# Antibody substitutions against Zymobacter 2-polyprenyl-6-methoxyphenol hydroxylase

The target is 2-polyprenyl-6-methoxyphenol hydroxylase from Zymobacter, possibly a single domain of it: MTHALYITYRPSSHQRGATSHDMTVLADQINRVEGLVSKVWIQNEEDELRGGFYFFDTAEHAEAWKERLIQERTAEGATQLNYQLFNVVDDFTAKTWHQPAAWQQA

The starting Fv, with heavy (HC) and light (LC) chains each numbered sequentially: VH: EVKLVESEGGLVQPGSSMKFSCTASGFDFDDYNMAWVRQVPGKGLEWVANIIADGSRKDYLDSLKSRFIISRDNAKNILYLQMSSLKSEDTATYYCARISFFGSLDYWGQGTTLTVSS VL: DIVMTQSQKFMSTSVGDRVSVTCKASQNIFFKLAWYQQKPGQSPKALIYSAENRNSGVPDRFTGSGSGTDFTLTINNVQSEDLAYFCQQTFALRSTFGGGTKLEIK

This is the structural model for those sequences.
């Protein structure tokens, strides 16, 4: 059963200053997180929120990443952390899972 | 060019107070978390304190928390370290440092020496 | 607090050699480790961030590796300078340093 972590936070000015290179390095680090299947990167510029939908192979891996991410983003100055863990309904997700065309042109 | 310049050091007696400043230039100071690190001559590096970019949160080495205060003036681009009740073990070179996006200290000042001696 | 241990305070080596400086964390810090070089009478200089990423301007003869609790800085083609190397954990708010390793050339 696939597990999902939804998490958002308000970034500090320190975090908002990240360069394109910094974000590429961060993405490479996230790809090495134990048990991670994929991450959908999300932001809301009007509300000044950043975060992701993370998919994991086990609940334990999702919980571990949640705890680590909260600690790391808080240490960097983030506030307004909001998070929720979910079980993915795999059968119905599989029927509606398609890669957006915008990702294929990158 | 990124520059961090600490104020001049000094010789003080035990029990005295002293304040270091660090003037920042060449970057948007209020976008960066900052740190103080100290080093006894011939010895290793010791973290003293960190401060978040907006100044809202500060963290200290436990043994220093009651005597040292980190602060910042983002309008003037200055980082401060206020030190009170100084002891001989506080004798060290003090460095102002910038905290990078990934948490490392990517730029350091030249260092300023505090000597606490009777 | 997280204790960072550099078990060798001094290492003897020769110009042109390959040497490995080790650093051990008292708990899992994932990739959150930095390496610094310090010459006598000078400020530390950042070499490696996030365990394996070179800072700008750092030669590729410096290589960082490891994750979790065990980390290594590998220095190829050692230069004829008396240098010290320090690790730092960047995982916790209360950041800490290893005790340092000094290379003794010849």
């Amino acid at each position: 059963m696939t597990h999902a972590l939804y998490i958002t936070y308000r970034p500090s000015s320190h975090q908002r200053g990240a360069t394109s290179h910094d974000m590429t390095v961060l993405a490479d680090q996230i790809n090495r997180v134990e048990g991670l299947v994929s991450k959908v990167w999300i932001q809301n510029e009007e509300d000044e929120l950043r975060g992701g939908f993370y998919f994991f192979d086990t609940a334990e891996h999702a919980e571990a990443w949640k705890e680590r991410l909260i600690q790391e983003r808080t240490a960097e100055g983030a506030t307004q952390l909001n998070y929720q863990l979910f079980n993915v309904v795999d059968d119905f997700t599989a029927k509606t899972w398609h890669q957006p065309a915008a990702w294929q042109q990158a | 060019e990124v520059k961090l310049v600490e104020s001049e050091g000094g010789l003080v007696q035990p029990g005295s107070s002293m304040k270091f400043s660090c003037t920042a230039s060449g970057f948007d100071f209020d976008d960066y978390n900052m740190a103080w690190v100290r080093q006894v001559p011939g010895k290793g590096l010791e973290w003293v304190a960190n401060i978040i970019a907006d100044g809202s949160r500060k963290d200290y080495l436990d043994s220093l928390k009651s005597r040292f205060i980190i602060s910042r003036d983002n309008a003037k681009n200055i980082l401060y370290l206020q030190m009170s009740s100084l002891k001989s073990e506080d004798t060290a070179t003090y460095y102002c440092a910038r905290i990078s996006f990934f948490g490392s200290l990517d730029y350091w000042g030249q260092g300023t020496t505090l000597t606490v001696s009777s | 607090d997280i204790v960072m241990t550099q078990s060798q305070k001094f290492m003897s080596t020769s110009v042109g050699d390959r040497v490995s400086v080790t650093c051990k964390a008292s708990q899992n810090i994932f990739f959150k480790l930095a390496w610094y070089q310090q010459k006598p009478g000078q400020s530390p200089k950042a070499l490696i961030y996030s365990a394996e990423n070179r800072n700008s301007g750092v030669p590729d003869r410096f290589t960082g590796s490891g994750s979790g609790t065990d980390f290594t800085l590998t220095i190829n083609n050692v230069q004829s300078e008396d240098l010290a190397y320090f690790c730092q954990q960047t995982f916790a708010l209360r950041s800490t340093f290893g005790g340092g390793t000094k290379l003794e050339i010849k």

All structures and effects on binding are computed, and none has been tested experimentally.

## HC Asp31→Ser

HC Asp31, in CDR-H1, makes a backbone-to-backbone hydrogen bond with target His14. Serine is predicted to be tolerated, without benefit, so the parent sequence stays. Its backbone still bonds to His14, suggesting that the carboxylate is dispensable.

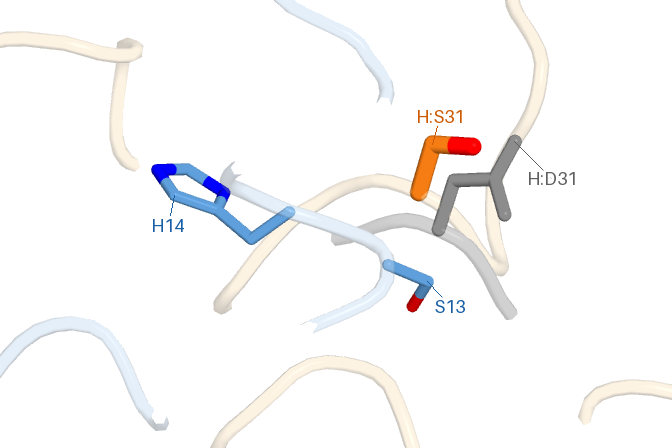
HC Asp31→Ser, with the old side chain gray, the new one orange, and target Ser13 and His14 blue. These views use one predicted model apiece and draw its polar contacts as dashes; some don't hold up in repeat predictions, and the text doesn't count them.

## HC Phe101→Glu and LC Phe31→Leu

HC Phe101 in CDR-H3 lies against target Gln15, Ala18, Asp22 and Leu26, while LC Phe31 in CDR-L1 meets target Arg32. The variant ranks level with the parent sequence and is set aside.

Glutamate keeps the Gln15 and Ala18 contacts but brings a like charge near Asp22, and leucine touches target Gln29 and Arg32. Either both substitutions are mild or their effects offset each other.

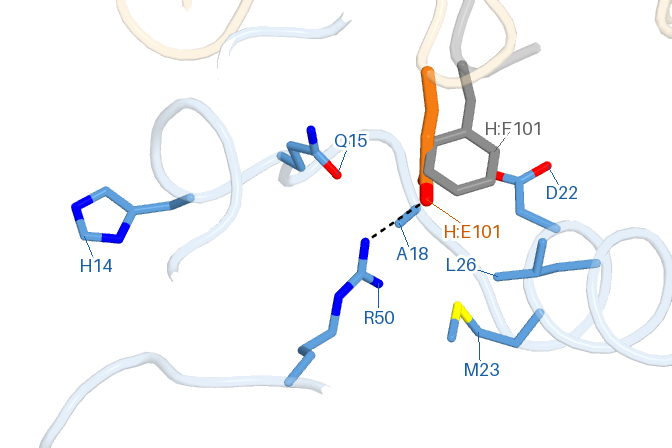
HC Phe101→Glu among target residues including Gln15, Ala18, Asp22 and Leu26.

## HC Asp31→Asn

This substitution removes the charge from HC Asp31, whose backbone bonds to target His14. The modelled interaction is essentially unchanged, and aspartate stays. Asparagine preserves the bond, as expected for a main-chain contact.

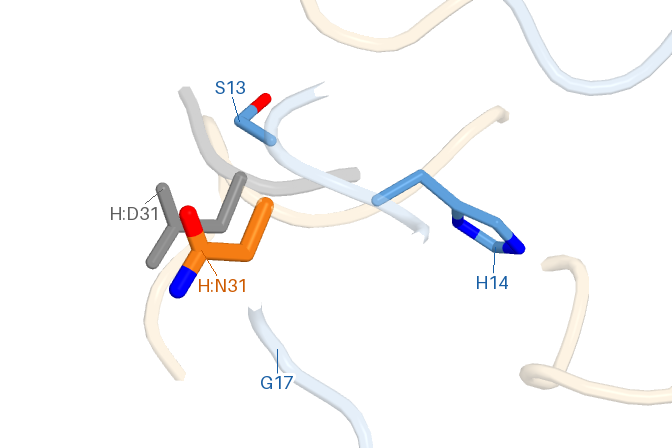
HC Asp31→Asn near target Ser13, His14 and Gly17.

## LC Thr90→Ser

LC Thr90, in CDR-L3, has no consistent contact with the target. Serine is predicted to stabilize the complex and enters the parent sequence.

It only grazes target Arg68, but other contacts shift. LC Phe30 gains packing against target Val33 and Trp65, and HC Arg57 against target Thr74, while HC Asp30 and HC Ile52 lose target Ser13 and Gly77, respectively. Removing a methyl group may let the loops settle differently.

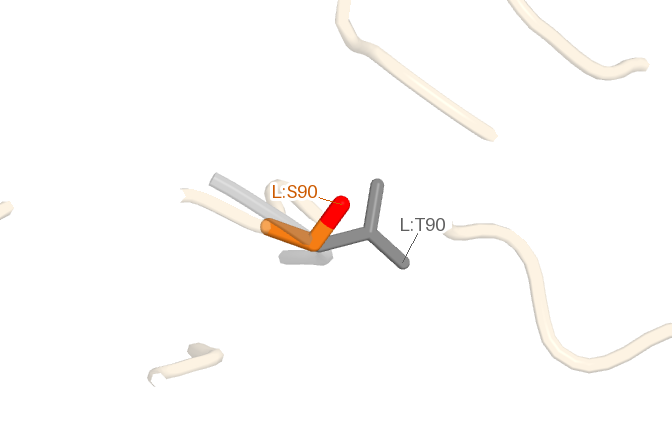
LC Thr90→Ser, with no target residue near enough to show.

## HC Arg57→Lys

In CDR-H2, HC Arg57 hydrogen-bonds to the backbone of target Thr74 and rests against Thr74 and Ala75. Lysine ranks about the same and is not adopted. It retains the bond and moves its packing to target Gly77, so either long, basic donor seems adequate.

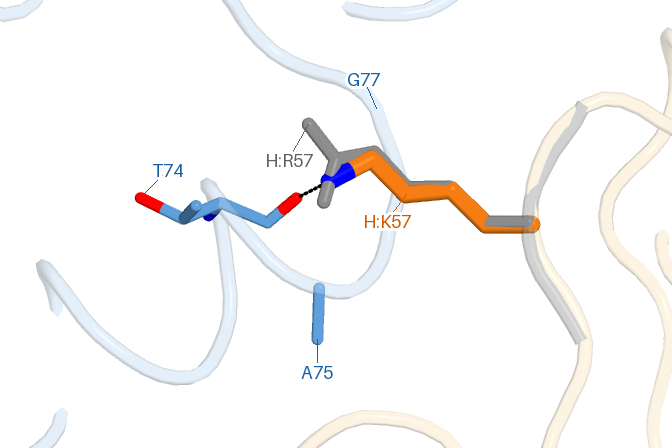
HC Arg57→Lys beside target Thr74, Ala75 and Gly77.

## HC Asp31→Asn and LC Phe31→Asn

HC Asp31 bonds to target His14, and LC Phe31 now sits against target Gln29 and Trp65. The paired asparagines are predicted to be neutral, leaving the parent sequence unchanged.

The His14 bond persists, and LC Asn31 hydrogen-bonds to target Arg68. LC Phe30 loses target Val33 and Trp65, but CDR-H1 gains bonds to target Ser13 and Glu76. Polar gains may balance the lost packing.

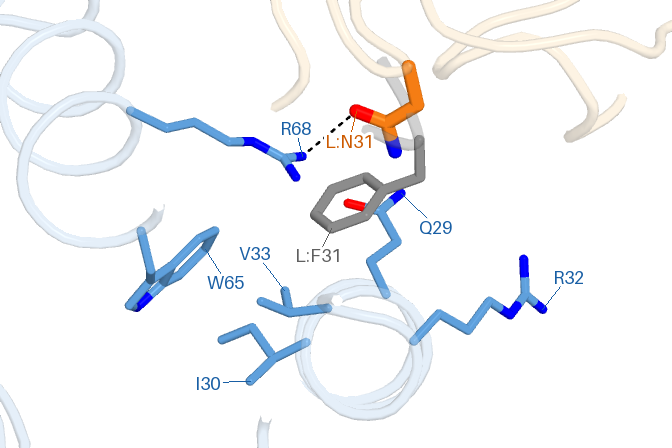
LC Phe31→Asn with target residues including Gln29, Val33, Trp65 and Arg68.

## LC Tyr49→Phe and LC Glu52→Asn

Framework residue LC Tyr49 brushes target His21 and Val25, and LC Glu52 in CDR-L2 forms a salt bridge with target Arg32. The ranking hardly moves, and neither substitution is kept. Phenylalanine packs against Val25 and asparagine hydrogen-bonds to Arg32, so the salt bridge appears replaceable, at least in this pairing.

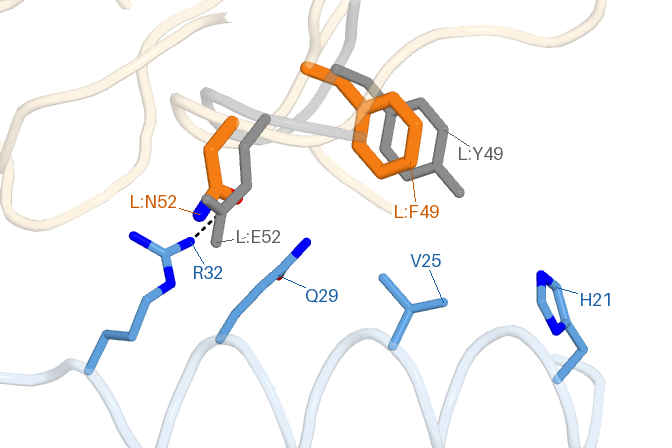
LC Tyr49→Phe and LC Glu52→Asn facing target His21, Val25, Gln29 and Arg32.

## LC Ile29→Tyr

LC Ile29, in CDR-L1, bonds through its backbone to target Arg68. Tyrosine is predicted to be tolerated, with no gain, and is not retained. It makes only glancing contact with Arg68. Elsewhere, contacts gained with target His21 and Val25 may compensate for others lost with target His14, Trp65 and Glu72.

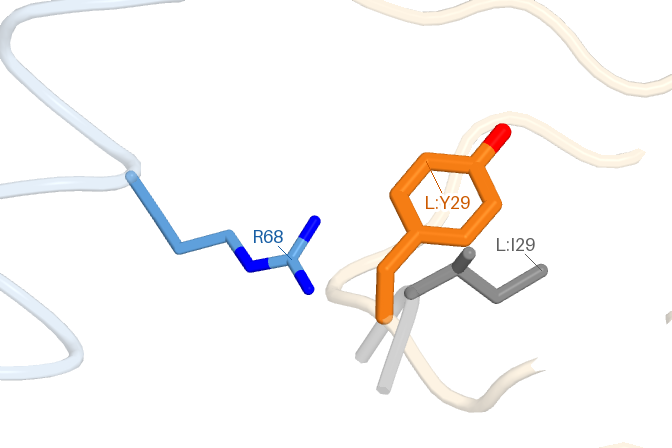
LC Ile29→Tyr next to target Arg68.

## HC Asp31→Ile and LC Phe30→Tyr

HC Asp31 holds its backbone bond to target His14, while LC Phe30 in CDR-L1 covers target Val33, Ala64, Trp65 and Arg68. The modelled interaction gets stronger, and both substitutions join the parent sequence.

Isoleucine keeps the bond, tyrosine covers the same patch except Ala64, and LC Leu93 gains contact with target Glu76. A hydroxyl-bearing ring may suit this partly polar surface, but the contacts offer no clear explanation, and neither substitution can be credited alone.

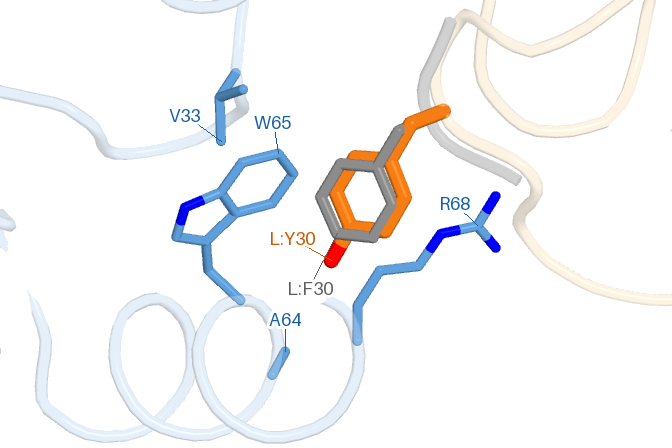
LC Phe30→Tyr with target Val33, Ala64, Trp65 and Arg68.

## HC Phe102→Met and LC Ser50→Asn

HC Phe102 in CDR-H3 lies along a target helix at Asp22, Val25, Leu26 and Gln29. LC Ser50 in CDR-L2 hydrogen-bonds to the same Gln29. The pair is predicted to destabilize the complex severely and is dropped.

Methionine no longer reaches Gln29, asparagine loses the hydrogen bond, and LC Phe31 also parts from Gln29. Disrupted packing around this glutamine is a plausible cause, though each substitution's share is unknown.

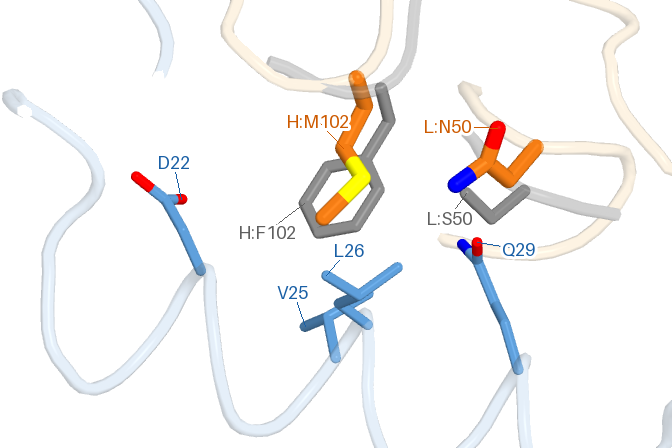
HC Phe102→Met and LC Ser50→Asn along target Asp22, Val25, Leu26 and Gln29.

## HC Ile99→Lys

HC Ile99, in CDR-H3, only skims target His14. Lysine ranks lower, so isoleucine stays. Direct contact remains marginal, yet the light chain loses contacts with target Trp65, Glu72 and Glu76 while gaining others. The effect is probably indirect, with isoleucine supporting the shape of the loop.

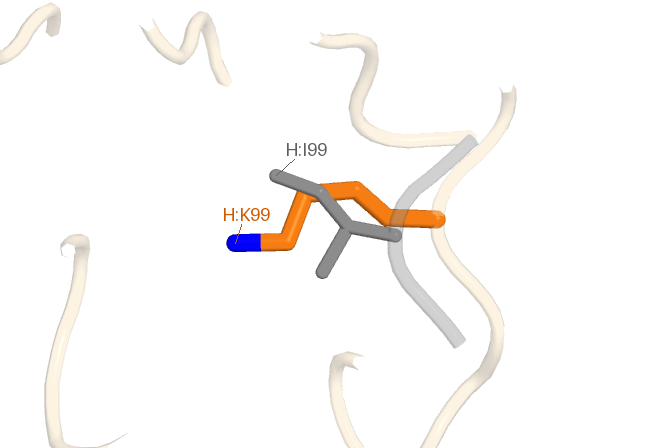
HC Ile99→Lys, with no target residue within drawing distance.

## HC Ile31→Ser

HC Ile31 engages target His14 through its backbone. Serine leaves the predicted stability about where it was and is not adopted. The bond fades to a light touch, suggesting that even this main-chain contact contributes little.

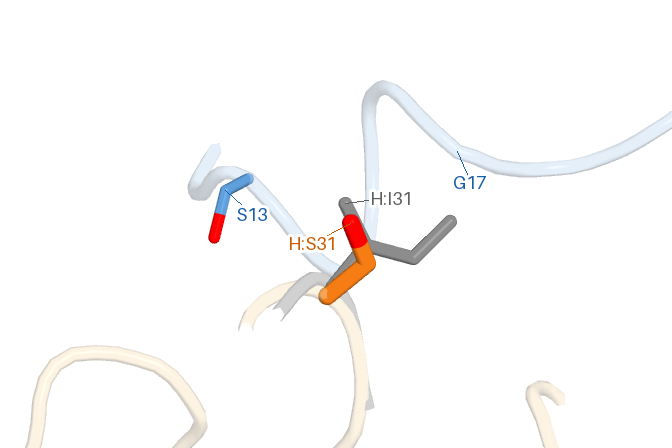
HC Ile31→Ser near target Ser13 and Gly17.

## HC Asn33→Phe and HC Phe101→Gln

HC Asn33 in CDR-H1 rests against target His14, and HC Phe101 against target Ala18, Asp22, Met23 and Leu26. The variant ranks far lower and is discarded.

It cannot be placed reliably on the target, so its contacts are unknown. A ring at HC 33 might crowd His14, and glutamine might give up hydrophobic packing, but both ideas are conjecture.

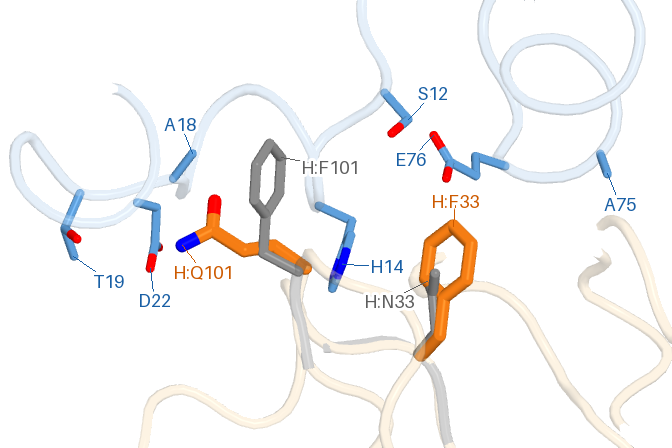
HC Asn33→Phe and HC Phe101→Gln overlaid on the parent's pose, near target residues including His14, Ala18, Asp22 and Glu76.

## HC Ile99→His and LC Phe91→Glu

HC Ile99 lies at the edge of target His14, while LC Phe91 in CDR-L3 spans target Arg68, Gln71 and Glu72. The combination is predicted to be damaging and is not kept.

Histidine scarcely contacts the target. Glutamate forms a salt bridge with Arg68, but gives up the ring's packing and approaches the negative Glu72. That trade may be unfavorable, although replacing HC Ile99 could also account for the decline.

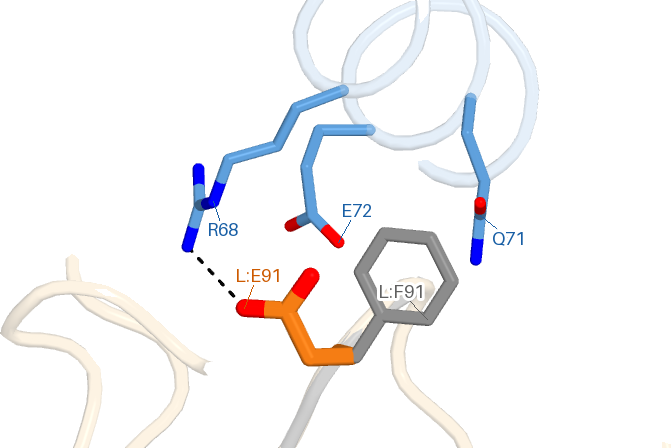
LC Phe91→Glu beside target Arg68, Gln71 and Glu72.

## LC Ile29→His and LC Phe31→Ser

The backbone of LC Ile29 bonds to target Arg68, and LC Phe31 leans on target Gln29 and Trp65. The modelled interaction gets weaker, so the parent sequence stands.

Histidine adds hydrogen bonding and packing with Arg68, whereas serine loses Trp65 and hardly reaches Gln29. CDR-L3 also loses contacts with target Glu72 and Glu76. These losses apparently outweigh the extra contact with Arg68.

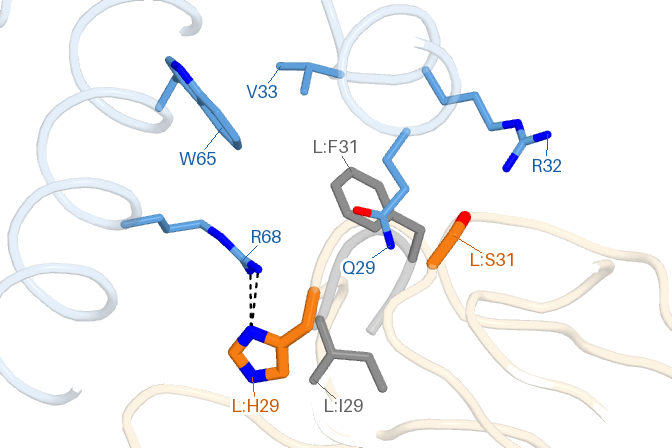
LC Ile29→His and LC Phe31→Ser with target Gln29, Arg32, Val33, Trp65 and Arg68.

## HC Phe101→Leu

HC Phe101 covers target Ala18, Asp22, Met23 and Leu26. Leucine is predicted to be tolerated but no better, and phenylalanine remains. The smaller side chain keeps Ala18 and Asp22 and shifts toward target His14 and Gln15, suggesting that this site does not require a ring.

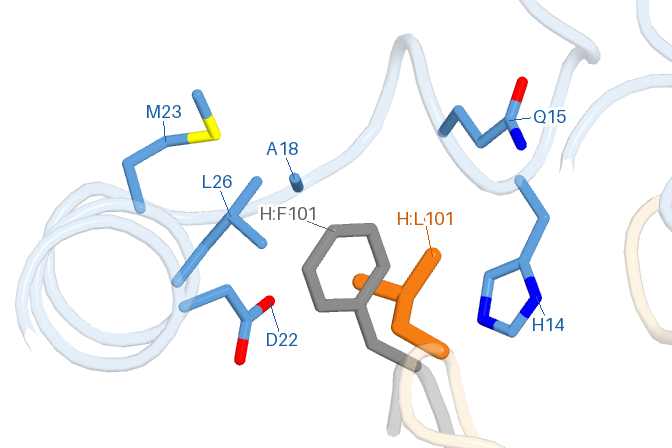
HC Phe101→Leu among target His14, Gln15, Ala18, Asp22, Met23 and Leu26.

## HC Ile99→Val and LC Phe31→Tyr

HC Ile99 has only faint contact with target His14, and LC Phe31 packs against target Gln29 and Trp65. This variant ranks below the parent sequence and is set aside.

Valine remains peripheral. Tyrosine keeps Gln29 and bonds to target Arg68, but both it and LC Tyr30 lose Trp65, and CDR-L3 loses contacts with target Glu72. Either conservative substitution could be disturbing the fit.

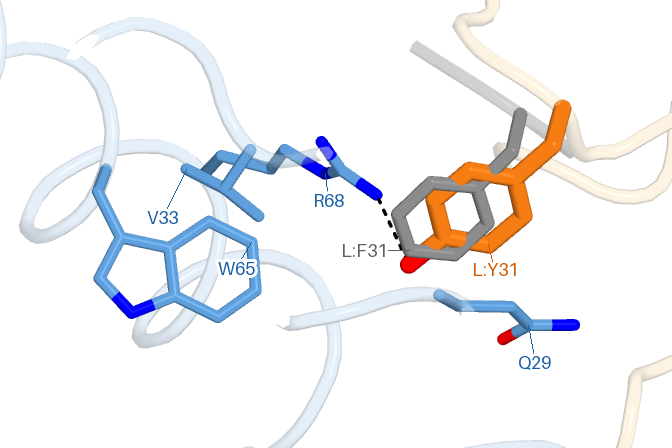
LC Phe31→Tyr near target Gln29, Val33, Trp65 and Arg68.

## HC Ile52→Tyr and LC Phe31→Trp

HC Ile52 in CDR-H2 touches target Glu76, while LC Phe31 meets target Gln29 and Trp65. Enlarging both is predicted to be highly damaging, and neither substitution is carried forward.

Tyrosine bonds to the backbone of target Ala75 and tryptophan to Gln29. However, CDR-L1 loses packing against Trp65, and HC Arg57 loses its bond to target Thr74. Added bulk at either site may displace established contacts.

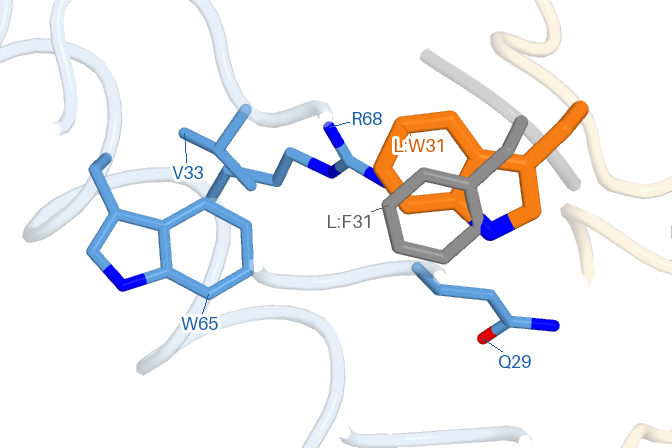
LC Phe31→Trp facing target Gln29, Val33, Trp65 and Arg68.

## The design with HC Asp31→Ile, LC Phe30→Tyr and LC Thr90→Ser

The best design carries these three substitutions and ranks far above the start, with moderate confidence in its predicted interface.

Its sequence is: VH: EVKLVESEGGLVQPGSSMKFSCTASGFDFDIYNMAWVRQVPGKGLEWVANIIADGSRKDYLDSLKSRFIISRDNAKNILYLQMSSLKSEDTATYYCARISFFGSLDYWGQGTTLTVSS VL: DIVMTQSQKFMSTSVGDRVSVTCKASQNIYFKLAWYQQKPGQSPKALIYSAENRNSGVPDRFTGSGSGTDFTLTINNVQSEDLAYFCQQSFALRSTFGGGTKLEIK

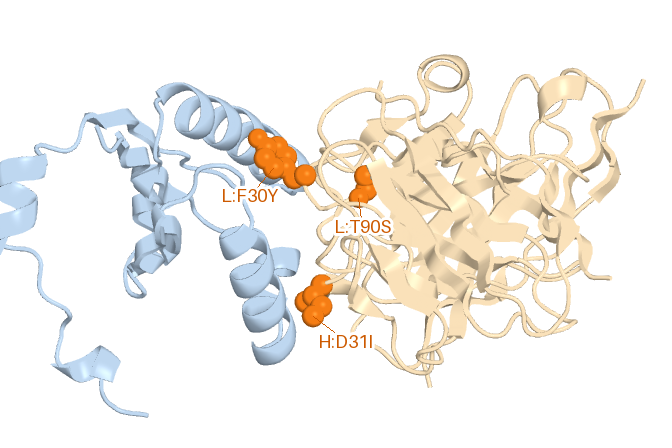
The final complex, with the target pale blue, the binder pale orange, and HC Ile31, LC Tyr30 and LC Ser90 as orange spheres.

## What the predictions favor

Along the target helix from Asp22 to Gln29, the predictions favor hydrophobic CDR-H3 side chains. Phenylalanine at HC 102 and a small hydrogen-bonding serine at LC 50 are best kept together around Gln29. HC 101 is more permissive and accepts leucine.

Around target Val33, Trp65, Arg68 and Glu72, they favor aromatic packing from LC Tyr30, LC Phe31 and LC Phe91, with a salt bridge from LC Lys32. Leucine and asparagine at LC 31 are tolerated in paired variants on earlier parent sequences, so that ring may be replaceable. Serine at LC 90 and isoleucine at HC 99 are preferred despite minimal target contact. HC 31 accepts varied side chains, and HC 57 takes arginine or lysine.

The models argue against lysine at HC 99 and, less certainly because the evidence comes from pairs, against large rings at HC 33 and HC 52, rings larger than phenylalanine at LC 31, and an acid at LC 91. Trading existing packing for a new polar contact with target Arg68 brings no predicted gain in any variant that does so.